The target was a thioredoxin-like protein from Halanaerobium.

Target sequence: MSQNILKICIGTPCHLMGAADLMESVEELDKSLRDKIELKTSHCIDNCCDKAPVAEFNGKIYQDLNPEKLYKIISDNIR

Starting minibinder sequence: SSADARAIERAMNDLVDAVEEGASERRVRRAADRVQRVIDRARRKARAARSPEEAPFSEDEVDKYEKVKRMHLKMWRRRQ

Predicted structure:
């Protein structure tokens, strides 16, 4: 059984600003994509602010995100 | 101020922990209420400020914190 896990890092105020937009964009995805994704958030580990916003999708870390980049990552890598 | 930044960070971290741990509705609501109180205080300061440096957060920043709170409640509700 495959589950797509998307973890958005929200550990600092600067991360939180970008993370809000990412979280909203995930909830606005078509039902077919949204239903395949388990959305999680976490406190960031060291240096998250350097390349915020940061997220991990299916084990791989992506940096300097915005909703458009995140959609492409999800679309390209969803299982 | 840094005190305000720490207050909202602490409150938000508590909500995030509750949601990600699968905590009870009572704990999640209590954490969300605490976040809202910090948000409301920050918004009052932003509205009262005569210049940007007089408030710890702009209204836009406060709106983003409120959005994160709302999204976590939605995540928690979806998991029920």
């Amino acid at each position: 059984m495959s589950q797509n896990i998307l973890k958005i890092c929200i550990g600092t105020p600067c991360h939180l600003m970008g993370a809000a937009d990412l979280m909203e964009s995930v909830e606005e995805l078509d039902k077919s994509l949204r239903d395949k994704i388990e959305l999680k958030t976490s406190h960031c580990i060291d240096n998250c602010c350097d390349k915020a916003p940061v997220a991990e999708f299916n084990g791989k870390i992506y940096q300097d995100l915005n909703p458009e980049k995140l959609y492409k990552i999800i679309s390209d890598n969803i299982r | 101020s840094s005190a305000d930044a720490r207050a909202i960070e602490r409150a938000m971290n508590d909500l995030v922990d509750a949601v990600e741990e699968g905590a009870s509705e009572r704990r999640v609501r209590r954490a969300a209420d605490r976040v809202q109180r910090v948000i409301d205080r920050a918004r009052r300061k932003a509205r009262a400020a005569r210049s940007p440096e007089e408030a710890p957060f702009s209204e836009d920043e406060v709106d983003k914190y409120e959005k994160v709170k709302r999204m976590h409640l939605k995540m928690w509700r979806r998991r029920q």

All structures and changes in binding described here were predicted by computation, and none was checked by measurement.

## Round 1: Asp14 to Gly

Mutating Asp14 to Gly in the binder's first helix made no appreciable difference to the calculation, and the starting design remained the baseline. Neither residue had a steady contact with the target. Elsewhere, binder Met71 gained a contact with target Glu24, while binder Lys64 lost its salt bridge to target Asp21.

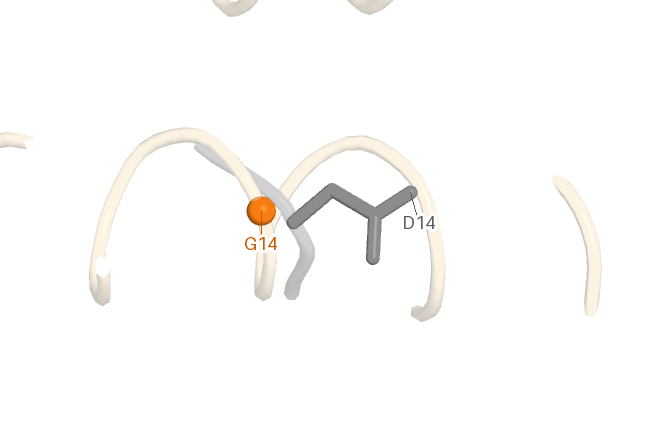
Asp14 to Gly, with the old side chain gray and the new orange; target residues, blue in these close-ups, are too distant to appear here. Throughout, dashed lines are the polar contacts of just the one model drawn; the text follows the consensus of the predictions, so the two can differ.

## Round 2: Lys74 to Arg

Lys74 to Arg, in the binder's third helix, was computed to be neutral and was not kept. Lysine had rested against target Glu27, which arginine only grazed, although it preserved the positive charge. New contacts from the first helix to target Pro13 and His43 brought no net advantage.

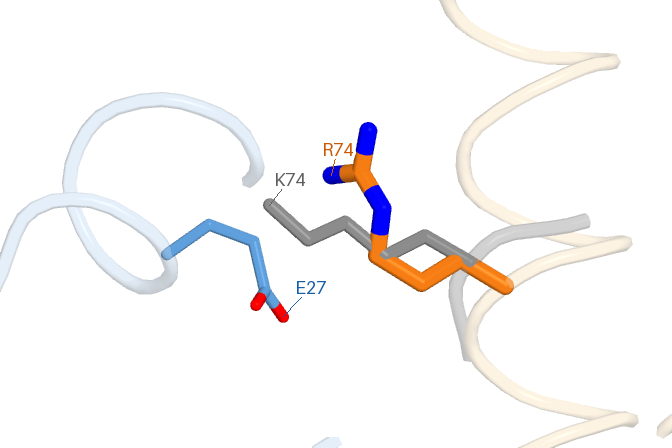
Lys74 to Arg, beside target Glu27.

## Round 3: Lys64 to Phe and Arg78 to Trp

The third-helix pair Lys64 to Phe and Arg78 to Trp was strongly disfavored by the calculation. In the baseline, Lys64 lay against target Met17 and formed a salt bridge with Asp21, while Arg78 touched the similarly charged target Arg34. The mutant could not be placed reliably on the target, so its contacts offered no explanation, and neither mutation could be singled out.

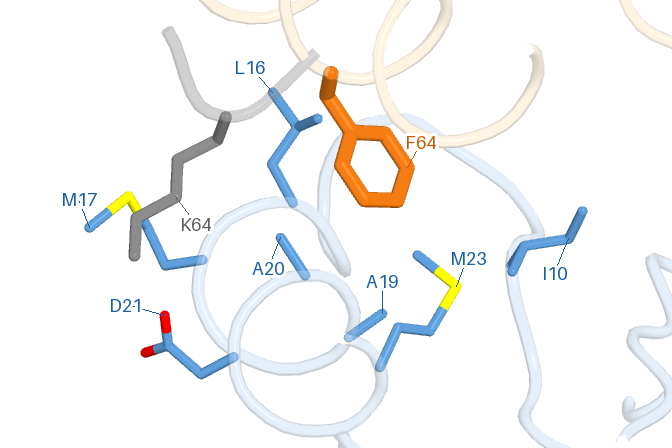
Lys64 to Phe, with nearby target residues including Met17, Ala20 and Asp21.

## Round 4: Arg79 to Trp

With Arg79 to Trp alone, the modelled interface deteriorated sharply. Arginine, near the end of the third helix, had made a hydrogen bond to the backbone of target Leu39. No dependable binding arrangement emerged for the mutant. A rigid indole may have been a poor substitute for a flexible, charged hydrogen-bond donor.

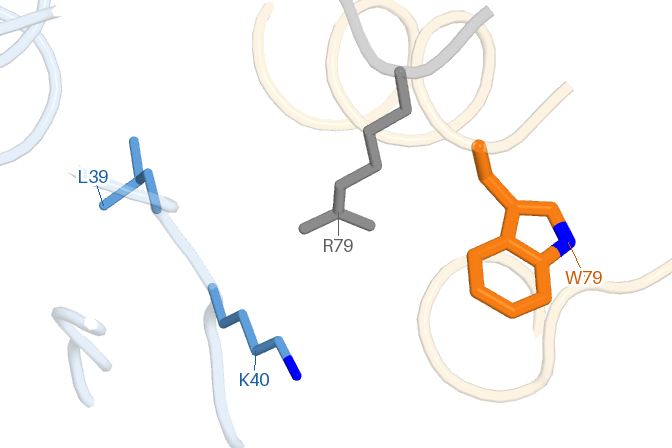
Arg79 to Trp, near target Leu39 and Lys40.

## Round 5: Glu61 to Leu and Met75 to Val

Together, Glu61 to Leu and Met75 to Val in the third helix were computed to be unfavorable. Leu61 retained glutamate's contact with target Met17. Met75, however, had stretched across Leu39, Lys40 and Thr41 on a target strand, and the shorter valine reached only Leu39. Binder Glu20 also lost its packing against target Thr41. Reduced coverage of the strand was a plausible cause, though the mutations were not tested separately.

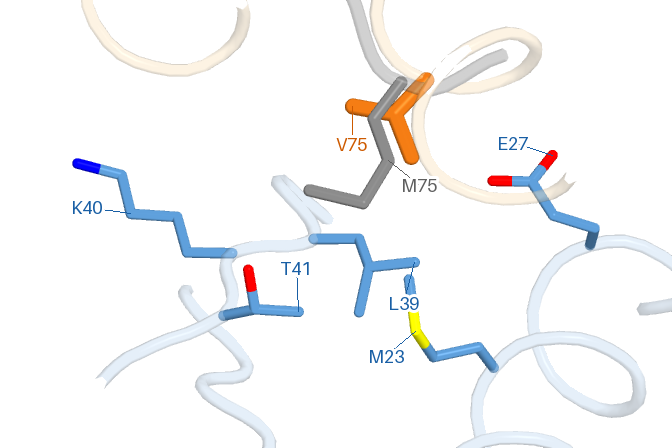
Met75 to Val, with target residues including Leu39, Lys40 and Thr41.

## Round 6: Arg78 to Asp

The calculation was indifferent to Arg78 to Asp, and the baseline stood. Reversing this binder charge removed a positive group from beside target Arg34, but aspartate found no steady partner, and binder Lys74 lost contact with target Glu27. Any relief from repulsion may have been offset by the lost packing.

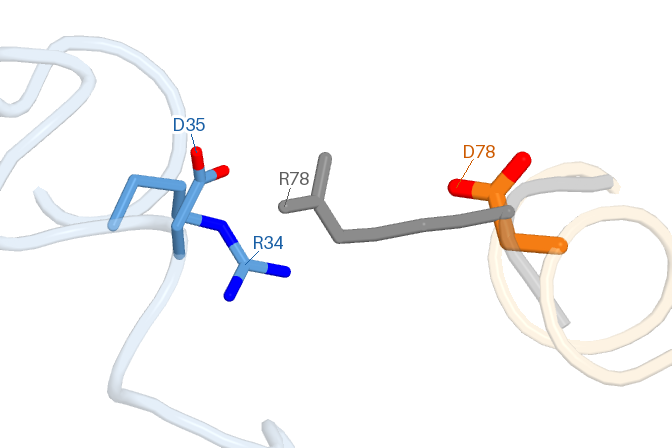
Arg78 to Asp, near target Arg34 and Asp35.

## Round 7: Met12 to Val and Arg78 to Tyr

Combining Met12 to Val with Arg78 to Tyr caused the modelled interface to deteriorate. Tyr78 traded the contact with target Arg34 for a hydrogen bond to Asp35. In the first helix, Met12 had touched target Leu16, whereas valine made no lasting contact. That hydrophobic loss may have outweighed the new bond, but the pairing left this uncertain.

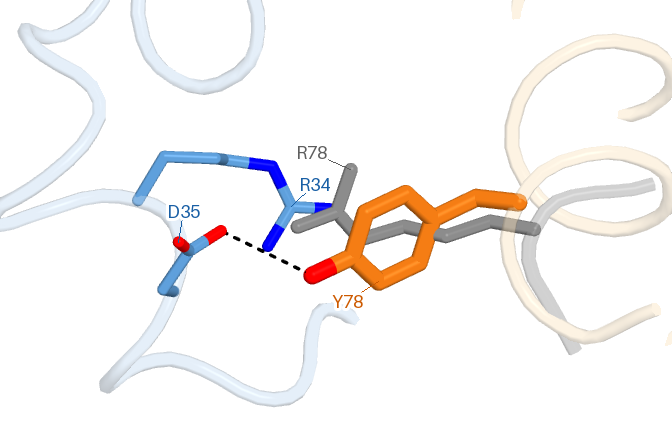
Arg78 to Tyr, with target Arg34 and Asp35.

## Round 8: Asp14 to Ala and Lys69 to Trp

The calculation disfavored Asp14 to Ala together with Lys69 to Trp. Neither binder position engaged the target steadily, before or after. Farther along the third helix, His72, Lys74 and Arg78 lost their packing against target Met23, Glu27 and Arg34, respectively. This suggested an indirect effect on how the helix sat, without revealing its cause.

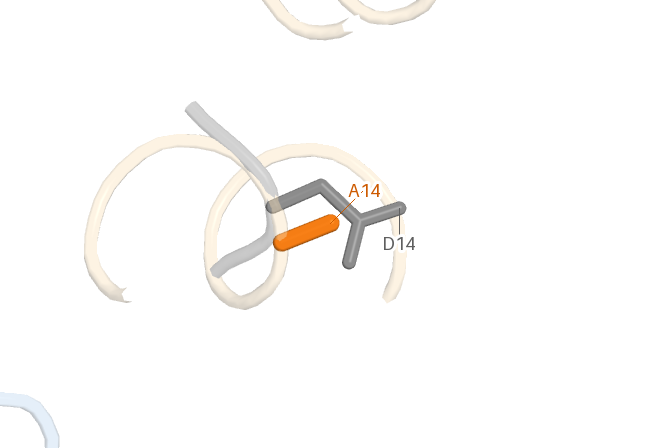
Asp14 to Ala, with no target residue near enough to show.

## Round 9: Tyr65 to Glu and His72 to Phe

Tyr65 to Glu and His72 to Phe, both in the third helix, were jointly computed to be highly unfavorable. Tyr65 had covered target Leu16 and Met17, while His72 had touched target Met23 and hydrogen-bonded to Thr41. The mutant's placement was too uncertain to interpret. Putting a charge against hydrophobic residues could have been costly, as could removing the histidine's hydrogen bond.

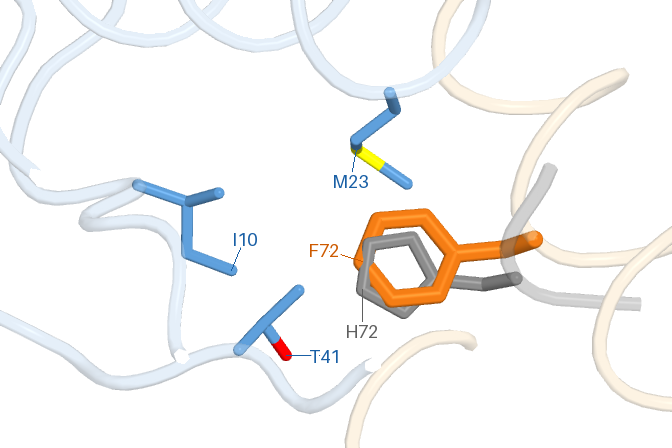
His72 to Phe, among target Ile10, Met23 and Thr41.

## Round 10: Glu20 to Ser and Arg78 to Asp

When Glu20 to Ser accompanied Arg78 to Asp, the modelled interface deteriorated. Glu20, in the first helix, had lain along target Lys40 and Thr41 and hydrogen-bonded to the Thr41 backbone. Serine scarcely reached Thr41, and binder Asp78 again lacked a partner. Because Arg78 to Asp had been neutral alone, shortening residue 20 was the likelier cause.

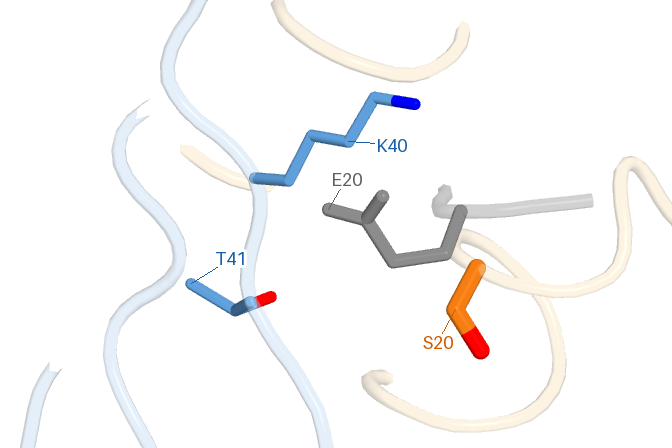
Glu20 to Ser, beside target Lys40 and Thr41.

## Round 11: Met12 to Phe

Met12 to Phe was favored by the calculation, and this mutant replaced the starting design as the baseline. Phenylalanine kept the contact with target Leu16 that valine had lost. Nearby, binder Ala5 and Glu9 gained contacts with target Pro13, and Glu9 also met target Thr12. Binder Val68 and Arg78 lost their packing against target Leu16 and Arg34, respectively. The broad hydrophobic ring may have seated the first helix more snugly.

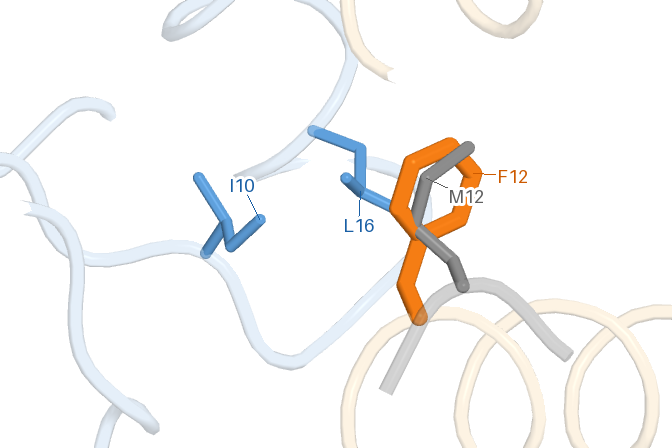
Met12 to Phe, with target Ile10 and Leu16.

## Round 12: Val68 to Phe and Met71 to Ser

Adding Val68 to Phe and Met71 to Ser to the new baseline was strongly disfavored in the calculation. Val68 had touched only target Ala20, whereas phenylalanine also reached Ile10, Leu16, Ala19 and Met23. Met71 had spanned target Met23, Glu24 and Glu27, but serine retained only Met23. Binder Ala5 also lost its contact with target Pro13. The ring's many neighbors may have reflected crowding, or serine may have left too much surface uncovered; the pair could not distinguish these explanations.

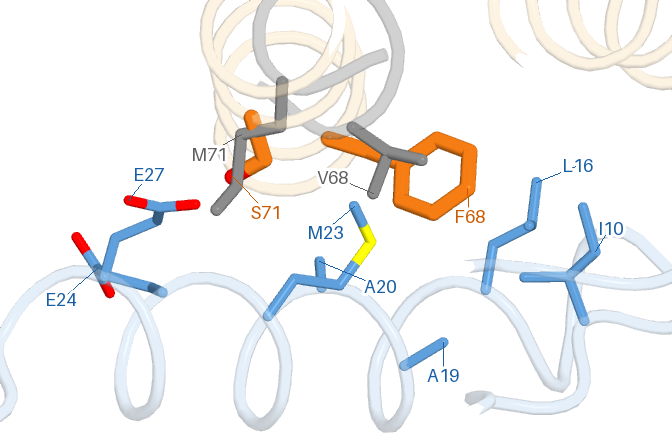
Val68 to Phe and Met71 to Ser, with target residues including Leu16, Ala20, Met23 and Glu27.

## Round 13: Glu25 to Leu

The modelled interface improved with Glu25 to Leu, which joined Phe12 in the baseline. This position in the binder's second helix had no steady target contact with either side chain, so the contacts did not explain the gain. An effect on the binder's own fold or overall charge was possible.

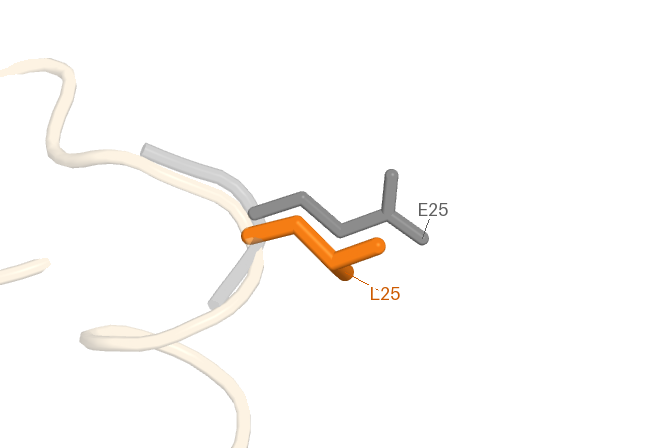
Glu25 to Leu, too far from the target for any of its residues to be drawn.

## Round 14: Glu20 to Gln

Glu20 to Gln was computed to be very unfavorable. Glutamine only brushed target Thr41 and Ser42, giving up glutamate's packing against target Lys40 and Thr41 and its backbone hydrogen bond. Binder Ala5 also slipped away from target Pro13. Since glutamine is about the size of glutamate, this result and the earlier serine suggested that the site needed the negative carboxylate as well as its reach.

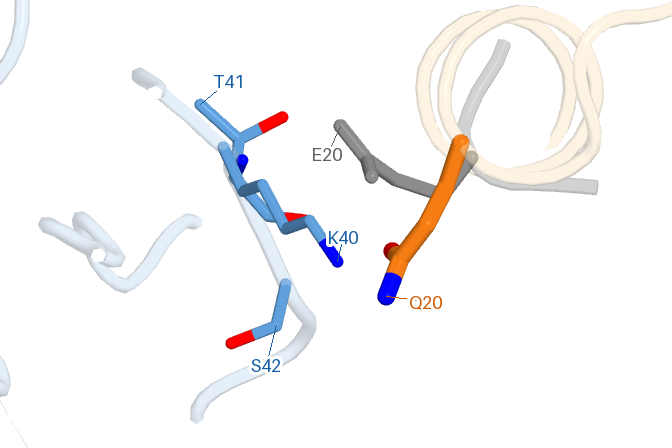
Glu20 to Gln, alongside target Lys40, Thr41 and Ser42.

## Round 15: Tyr65 to Phe and Met71 to Ile

The calculation favored Tyr65 to Phe with Met71 to Ile, and both were carried into the baseline. Phe65 still covered target Leu16 and Met17, suggesting that the ring sufficed without its hydroxyl. Met71 had touched target Met23 and Glu27 in the preceding baseline, and isoleucine added Glu24. Binder Glu20 gained a salt bridge to target Lys40, and binder Val68 reached target Met23. Closer hydrophobic packing may have helped, but neither mutation could be credited alone.

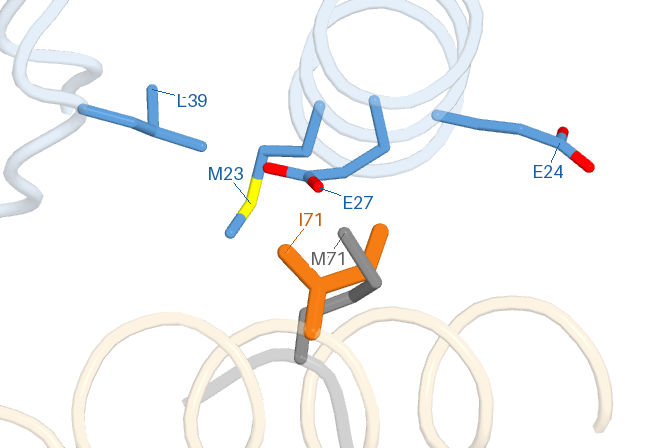
Met71 to Ile, among target Met23, Glu24, Glu27 and Leu39.

## Round 16: Ile8 to Asn

Ile8 to Asn, in the first helix, left the modelled interface about as favorable as before and was not adopted. Isoleucine had only skimmed target Pro13 and Leu16. Asparagine settled against Pro13, but this firmer contact brought no computed benefit.

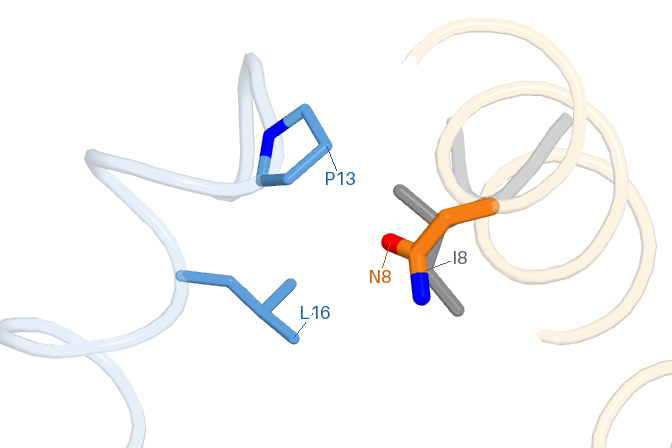
Ile8 to Asn, near target Pro13 and Leu16.

## The final design and the target's preferences

The best design came from round 15 and carried Met12 to Phe, Glu25 to Leu, Tyr65 to Phe and Met71 to Ile. The calculation strongly favored it over the start, and its interface was predicted with confidence.

Final sequence: SSADARAIERAFNDLVDAVEEGASLRRVRRAADRVQRVIDRARRKARAARSPEEAPFSEDEVDKFEKVKRIHLKMWRRRQ

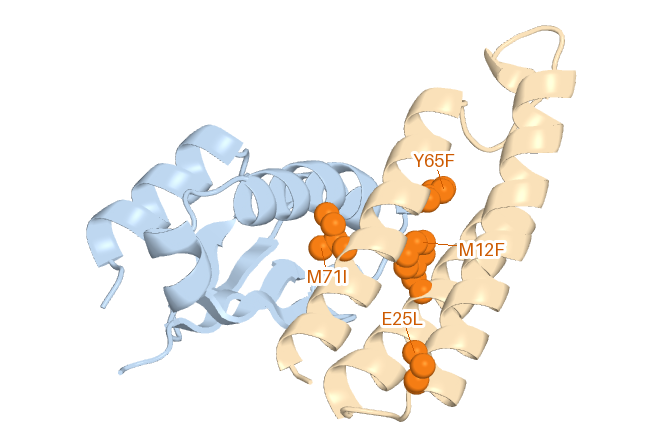
The final complex, with the target pale blue, the binder pale orange and the side chains that differ from the start as orange spheres.

The predictions favored a binder whose first and third helices covered target Leu16, Met17, Ala20 and Met23 with hydrophobic side chains: aromatic rings at binder positions 12 and 65, a compact valine at 68 and isoleucine at 71. Leucine at 25 was also favored, for reasons the contacts did not reveal.

Along the target strand from Leu39 to Thr41, the preferred design kept the binder's long Met75 and the hydrogen bonds from its Glu20, His72 and Arg79. Single mutations gave the clearest support for keeping Glu20 and Arg79. Around the hydrophobic patch, binder Lys64, Lys67 and Lys74 paired with target Asp21, Glu24 and Glu27, while binder Asp17 hydrogen-bonded to target His43. Binder positions 8, 14, 74 and 78 each tolerated a substitution without gain.

The predictions argued against removing the carboxylate at 20 or placing tryptophan at 79. Less certainly, because the mutations came in pairs, they discouraged short side chains at 12, 71 and 75, bulky rings at 64, 68 and 69, a negative charge at 65, and loss of the polar ring at 72.